The target was a monooxygenase from Verrucomicrobiota, or possibly one domain of it, with this sequence: MKDRLSKLNVLVVRYKYDLREDNDIIELSKNEEMLKIWSTIPGLGVKFALANPDENEYGGVYLFEDDESLEAFLASPLLKEWGEHPDVSELTFRKYQVLPDFTLKTIKPNYISGDFINDLAPKS

The starting binder was an 88-residue miniprotein: GKRRERKREWMLRMAKALLEYLEALAKAIKKSKSGDKEANKEKYDYLSFMAKKVRDFLEKNKKDPDYFDSKEGKDVFLYFFYFMRLLV

Computed backbone of the complex, before any changes:
């Protein structure tokens, strides 16, 4: 676990987008054809899709296996074009490394036990 | 209106950017020496299929200036817009 944590590169994406008239993020989560893209993105282990609807703010926390993979994702023209969408503003990207020793000391036993792993199962 | 035309122009730029990204992902899979050979073939085939859908959309818009405003053109664009939403 420590060795994998020390290699993780974290990307945080944040933007404003007004979704008052639709609930499309839920519909996106149902599209199996679109979701296949995630397995093809080099080095991406997981995306924590984020929503703060009260502030019309969305984004994600992306965990990449290495910096090269993160930088390739950042360099894609998709992120640039998203930022130029007429209804998108305040698009920001922040890169972080994981502090493995500190992170490991903050993990509660219940979160490492079966409860945390069960939350990663398809039903959760 | 001008707002609609700006959205239309963005949509076409987005489709081109999506095509570039899908092609870059496919190229990366083709170069990969890691992972299961059969799984990598499935990923490459998926990316090629999705790229073909985007290329077809762009070609239809090039040949027919009214395609974007047609029912089919709007439905296909909405599909790609949702795809973009998923990625960000």

The site combined nonpolar side chains with exposed acidic ones. The binder's first helix lay along the target stretch from Phe73 to Pro86, and its second met the target helix running from Glu33 to Thr40. Its third helix and tail reached between these regions, toward target Met34, Trp82 and the strand residues Lys47 and Tyr62.

All structures and binding outcomes here came from model predictions, and none was measured in an experiment. Each mutant was built on and compared with the reference, the best design up to that point, which at first was the starting binder.

The first mutant had phenylalanine in place of Tyr82, in the binder's third helix, and was predicted to be tolerated. Both rings lay against target Leu28 and Met34, which suggested that the hydroxyl added little in this setting. With no clear gain, the reference stood.

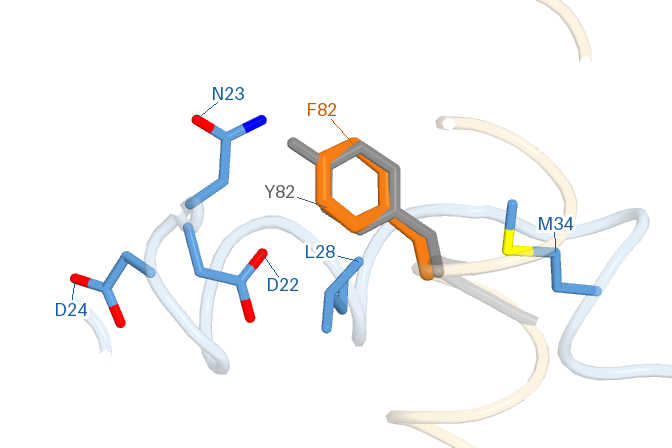
Phenylalanine in place of binder Tyr82 near target Leu28 and Met34, with the old side chain gray, the new one orange and target residues blue. These views use one predicted model apiece and draw its polar contacts as dashes; the text follows the consensus of the predictions, so the two can differ.

With phenylalanine in place of Tyr46 in the second helix and lysine in place of Met84 in the third, predicted binding was far weaker. Phe46 kept most of the tyrosine's packing but could not hydrogen-bond to the backbone of target Glu33 and Ile37. Lys84 left target Leu78 and Trp82, a nonpolar surface poorly suited to a charge, and touched target Leu19 instead. Either mutation could have contributed, and neither was kept.

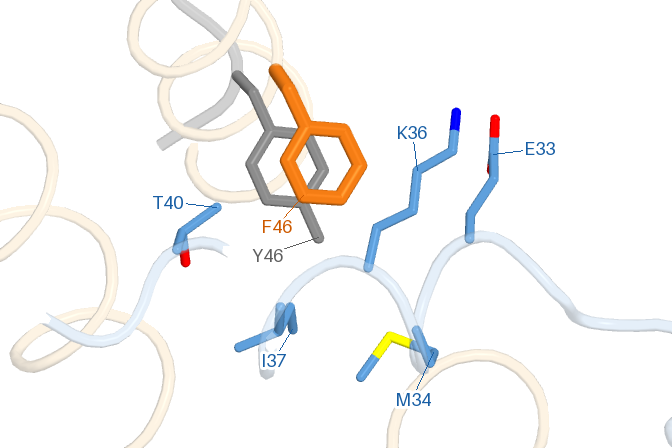
Phenylalanine in place of binder Tyr46, with target Glu33, Lys36 and Ile37.

Lysine in place of Met50, in the second helix, scored level with the reference and was not adopted. The methionine had rested against target Glu33, and the lysine formed a salt bridge with it. Binder Lys53 lost its own bridge to that glutamate, however, so the mutant apparently just exchanged one charged partner for another.

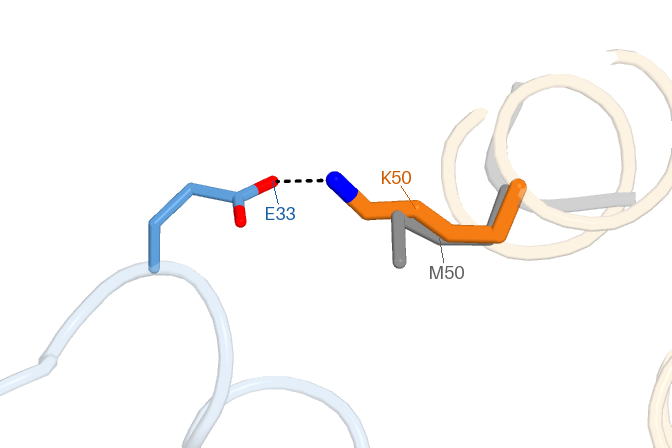
Lysine in place of binder Met50, beside target Glu33.

Methionine in place of Glu20 in the first helix, together with alanine in place of Arg85 in the third, was disfavored by the calculation. Met20 only grazed target Pro77, against which the glutamate had rested. Arg85 had reached target Tyr17, Leu19 and Trp82, whereas the short alanine met Ile25 and Trp82. Lost reach at either position may have mattered, and the pair was dropped.

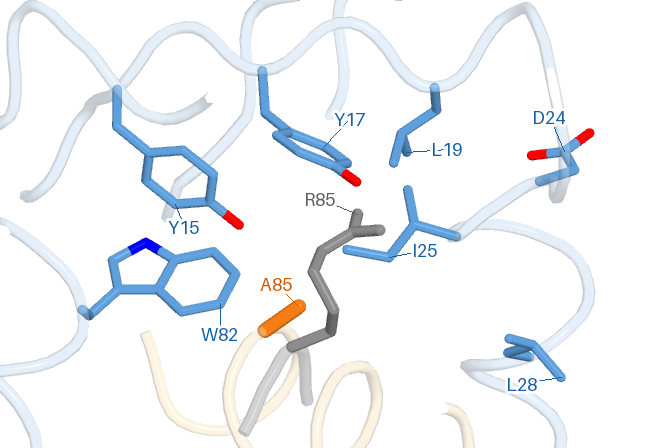
Alanine in place of binder Arg85, among target Tyr17, Leu19, Ile25 and Trp82.

A mutant with histidine in place of Tyr46 and phenylalanine in place of Leu87 scored below the reference. His46 still hydrogen-bonded to the backbone of target Glu33 but lost its hold on Ile37. Phe87, at the end of the third helix, traded target Ile37 for Trp38, Ile41, Phe73 and Leu78. This broader contact may have been outweighed by the loss at position 46, or the ring may itself have fitted poorly. Neither was retained.

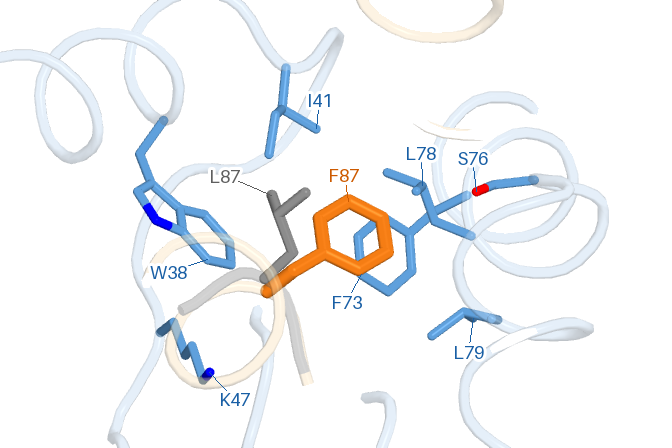
Phenylalanine in place of binder Leu87, among target Trp38, Ile41, Phe73 and Leu78.

Methionine in place of Lys7, combined with isoleucine in place of Leu87, was expected to enhance affinity. Lys7, in the first helix, had no lasting contact with the target, but the methionine settled against target His85 and Pro86. Ile87 preserved the contact with target Ile37 and the backbone hydrogen bond to Tyr62, while adding Phe73 and Leu78. Binder Val88 also gained a backbone hydrogen bond to target Lys47. Both mutations extended nonpolar packing, so the credit could not be divided. This mutant became the reference.

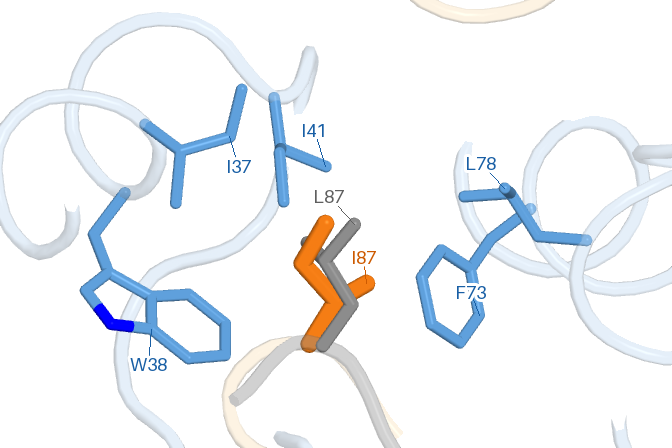
Isoleucine in place of binder Leu87, with target Ile37, Phe73 and Leu78.

Phenylalanine in place of Glu20 made predicted binding stronger. The glutamate had touched only target Pro77, while the ring covered Ser76 as well, and neighboring binder Tyr21 regained contact with target Phe73. Aromatic rings often stack well on proline, and the flat face may have suited this patch better than a charged or flexible chain. Phe20 joined Met7 and Ile87 in the reference.

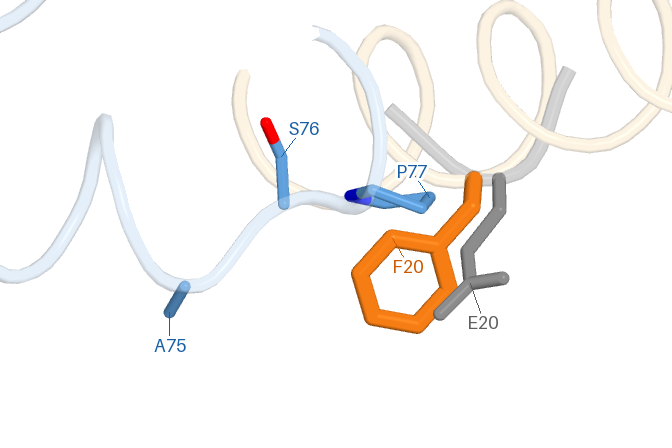
Phenylalanine in place of binder Glu20, by target Ser76 and Pro77.

Aspartate in place of Leu22 in the first helix, with isoleucine in place of Leu86 in the third, was predicted to be severely damaging. Leu22 had only brushed target Ile37, and the aspartate made no persistent contact. Ile86 met target Met34, Leu35 and Trp38 just as the leucine had. These contacts did not explain so large a drop, though a charge at position 22 might have disturbed the binder's own packing. Both mutations were discarded.

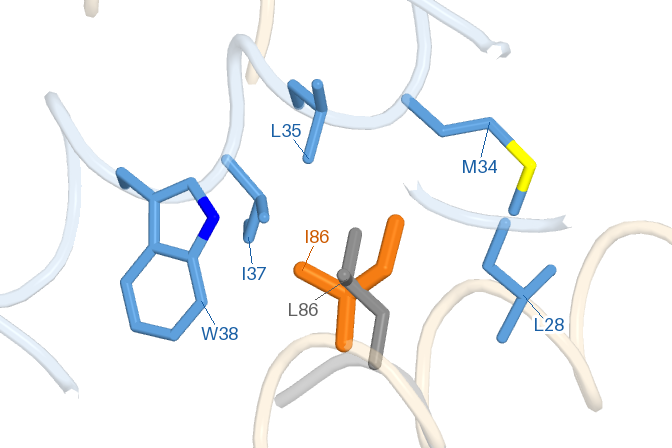
Isoleucine in place of binder Leu86, near target Met34, Leu35 and Trp38.

Phenylalanine in place of Tyr46, now tested alone, was expected to reduce affinity and was not kept. In this reference the tyrosine hydrogen-bonded to the backbone of target Glu33, Met34 and Ile37. Phenylalanine stayed against target Glu33, Lys36 and Ile37 but lost those bonds and the contact with Thr40. Since the side chains differed only by a hydroxyl, that group appeared to anchor the ring to the target helix.

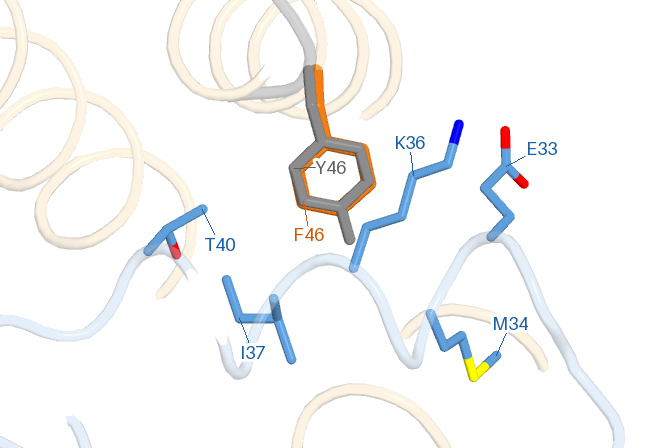
Phenylalanine in place of binder Tyr46, along the target helix from Glu33 to Thr40.

The calculation strongly disfavored leucine in place of Tyr79 together with glutamine in place of Arg85, both in the third helix. Leu79 still touched target Met34 but could not reproduce the tyrosine's hydrogen bond to Glu33. Gln85 retained target Ile25 and Trp82 while losing Leu19 and Leu28, which suggested that arginine's long chain served as a packing surface. Either loss could have been costly, and the reference stayed.

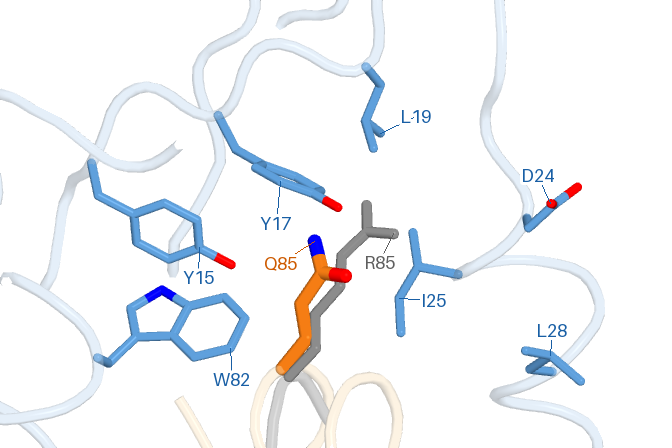
Glutamine in place of binder Arg85, among target Leu19, Ile25, Leu28 and Trp82.

With glutamate in place of Leu47 and arginine in place of Lys53, both in the second helix, the mutant scored far below the reference and was set aside. Glu47 still met target Thr40, and Arg53 preserved the salt bridge to target Glu33, so these contacts offered no explanation. Elsewhere, binder Tyr21, Leu25 and Lys43 let go of target Phe73, Ile41 and Ser39, respectively. Putting a charge where leucine had been may have unsettled the neighboring packing.

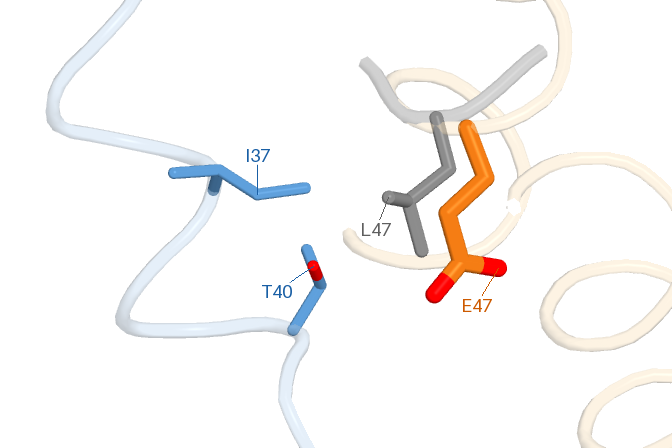
Glutamate in place of binder Leu47, near target Ile37 and Thr40.

Histidine in place of Arg3 and threonine in place of Trp10, both in the first helix, gave weaker predicted binding. His3 lost the arginine's salt bridge to target Asp87. The tryptophan had hydrogen-bonded to the backbone of target Glu81 and spread across Trp82, Glu84, His85 and Pro86, a surface the small threonine only skimmed. Binder Met14 picked up nearby contacts, apparently without making up the difference, and neither mutation was carried forward.

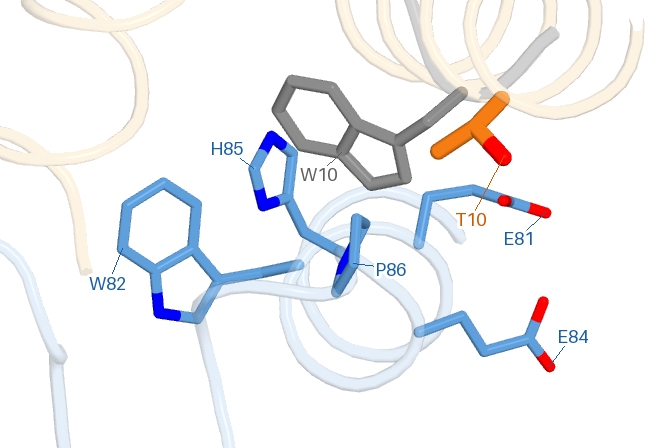
Threonine in place of binder Trp10, with target Glu81, Trp82, Glu84, His85 and Pro86.

Histidine in place of Trp10, paired with isoleucine in place of Met84, was predicted to be damaging and was rejected. The smaller ring kept target Glu84 and His85 but lost Trp82, Pro86 and the hydrogen bond to Glu81. Ile84 met target Leu78 and Trp82 as methionine had. Losing the tryptophan was thus the likelier cause, although that mutation was not tested alone.

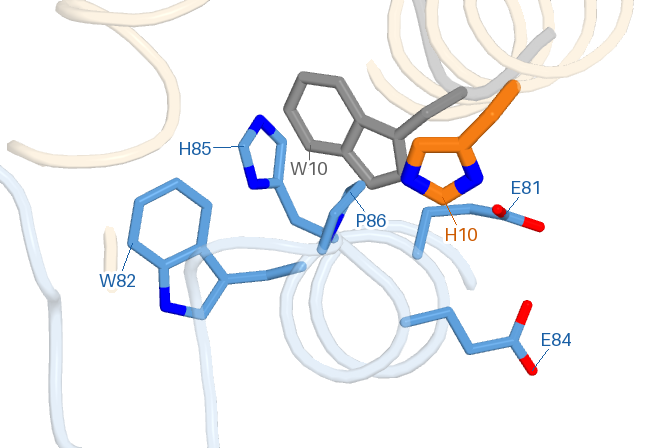
Histidine in place of binder Trp10, facing the target segment from Glu81 to Pro86.

Isoleucine in place of Val88, the binder's terminal residue, was predicted to be tolerated. It kept the backbone hydrogen bonds to target Lys47 and Tyr62 and added Leu78 to valine's contacts with Leu79 and Trp82. Meanwhile, binder Tyr82 lost a hydrogen bond it had acquired to target Asp24. The extra carbon seemed to fit without net benefit, so valine remained.

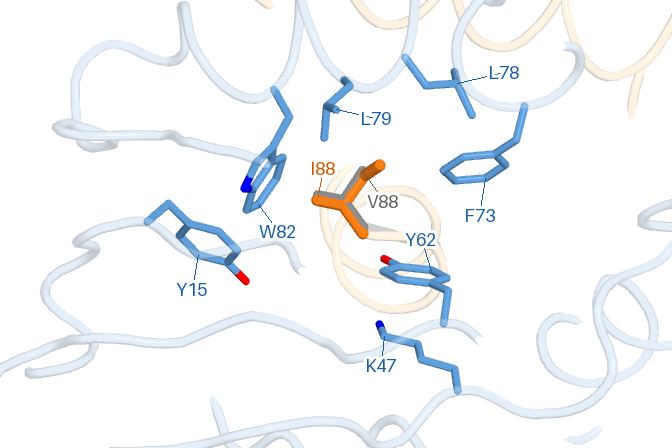
Isoleucine in place of binder Val88, with target Lys47, Tyr62, Leu78, Leu79 and Trp82.

Glutamine in place of Arg13 in the first helix, with histidine in place of Phe81 in the third, was expected to reduce affinity. The neutral glutamine gave up arginine's salt bridges to target Glu81 and Glu84. His81 formed hydrogen bonds to target Tyr17 and His85 but lost phenylalanine's contact with Trp82. The new polar bonds apparently did not repay the combined losses, and the reference was unchanged.

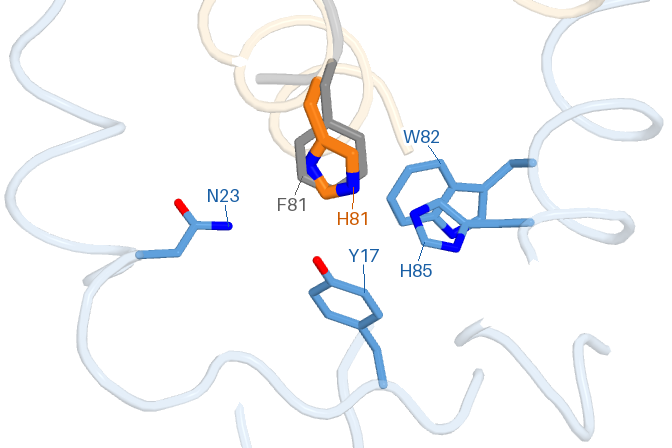
Histidine in place of binder Phe81, near target Tyr17, Trp82 and His85.

Valine in place of Tyr79 left predicted binding much weaker and was not adopted. Like leucine earlier, it touched target Met34 but offered no hydrogen bond to Glu33. Binder Tyr46 also lost its bonds to the backbone of target Met34 and Ile37. This lone mutation suggested that Tyr79 both gripped the target and helped position Tyr46, though it did not separate the role of the ring from that of the hydroxyl.

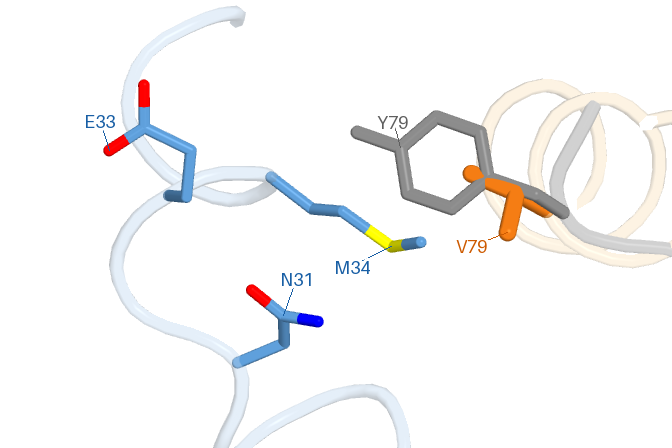
Valine in place of binder Tyr79, beside target Glu33 and Met34.

The best design overall carried methionine in place of Lys7, phenylalanine in place of Glu20 and isoleucine in place of Leu87. It scored far above the starting binder, and its interface was predicted with confidence. Its sequence was: GKRRERMREWMLRMAKALLFYLEALAKAIKKSKSGDKEANKEKYDYLSFMAKKVRDFLEKNKKDPDYFDSKEGKDVFLYFFYFMRLIV

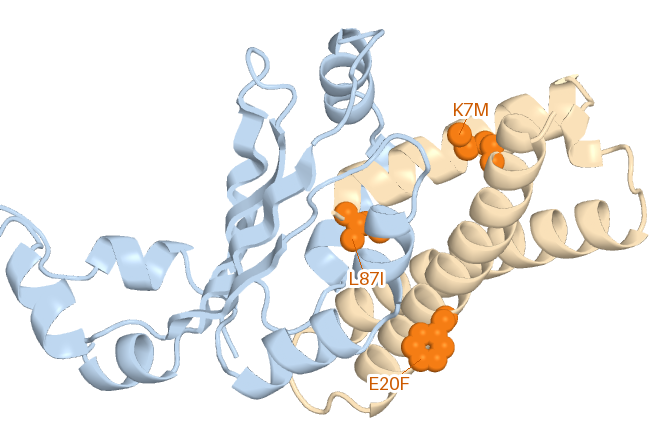
The final complex, with the target pale blue, the binder pale orange and the side chains that differ from the start as orange spheres.

For this target, the predictions favored tyrosines at binder positions 46 and 79, hydrogen-bonding to the target helix around Glu33, and an aromatic ring at position 20 over target Ser76 and Pro77. Single mutations supported each of these choices. Methionine at 7 and isoleucine at 87 were favored as a pair, both adding nonpolar contact. Paired mutations also pointed, less firmly, to a large tryptophan at binder position 10, arginines at 3 and 13 facing target acids, phenylalanine at 81 and a long arginine at 85.

The calculation tolerated phenylalanine at binder position 82, lysine at 50 and isoleucine at 88. It disfavored removing the hydroxyl at 46 or putting a smaller aliphatic residue at 79, as well as combinations that shrank Trp10 or Arg85. Mutants that placed a charge at the nonpolar binder positions 22, 47 or 84 all scored far lower, so the predictions favored keeping these hydrophobic, although each charge had arrived alongside another mutation.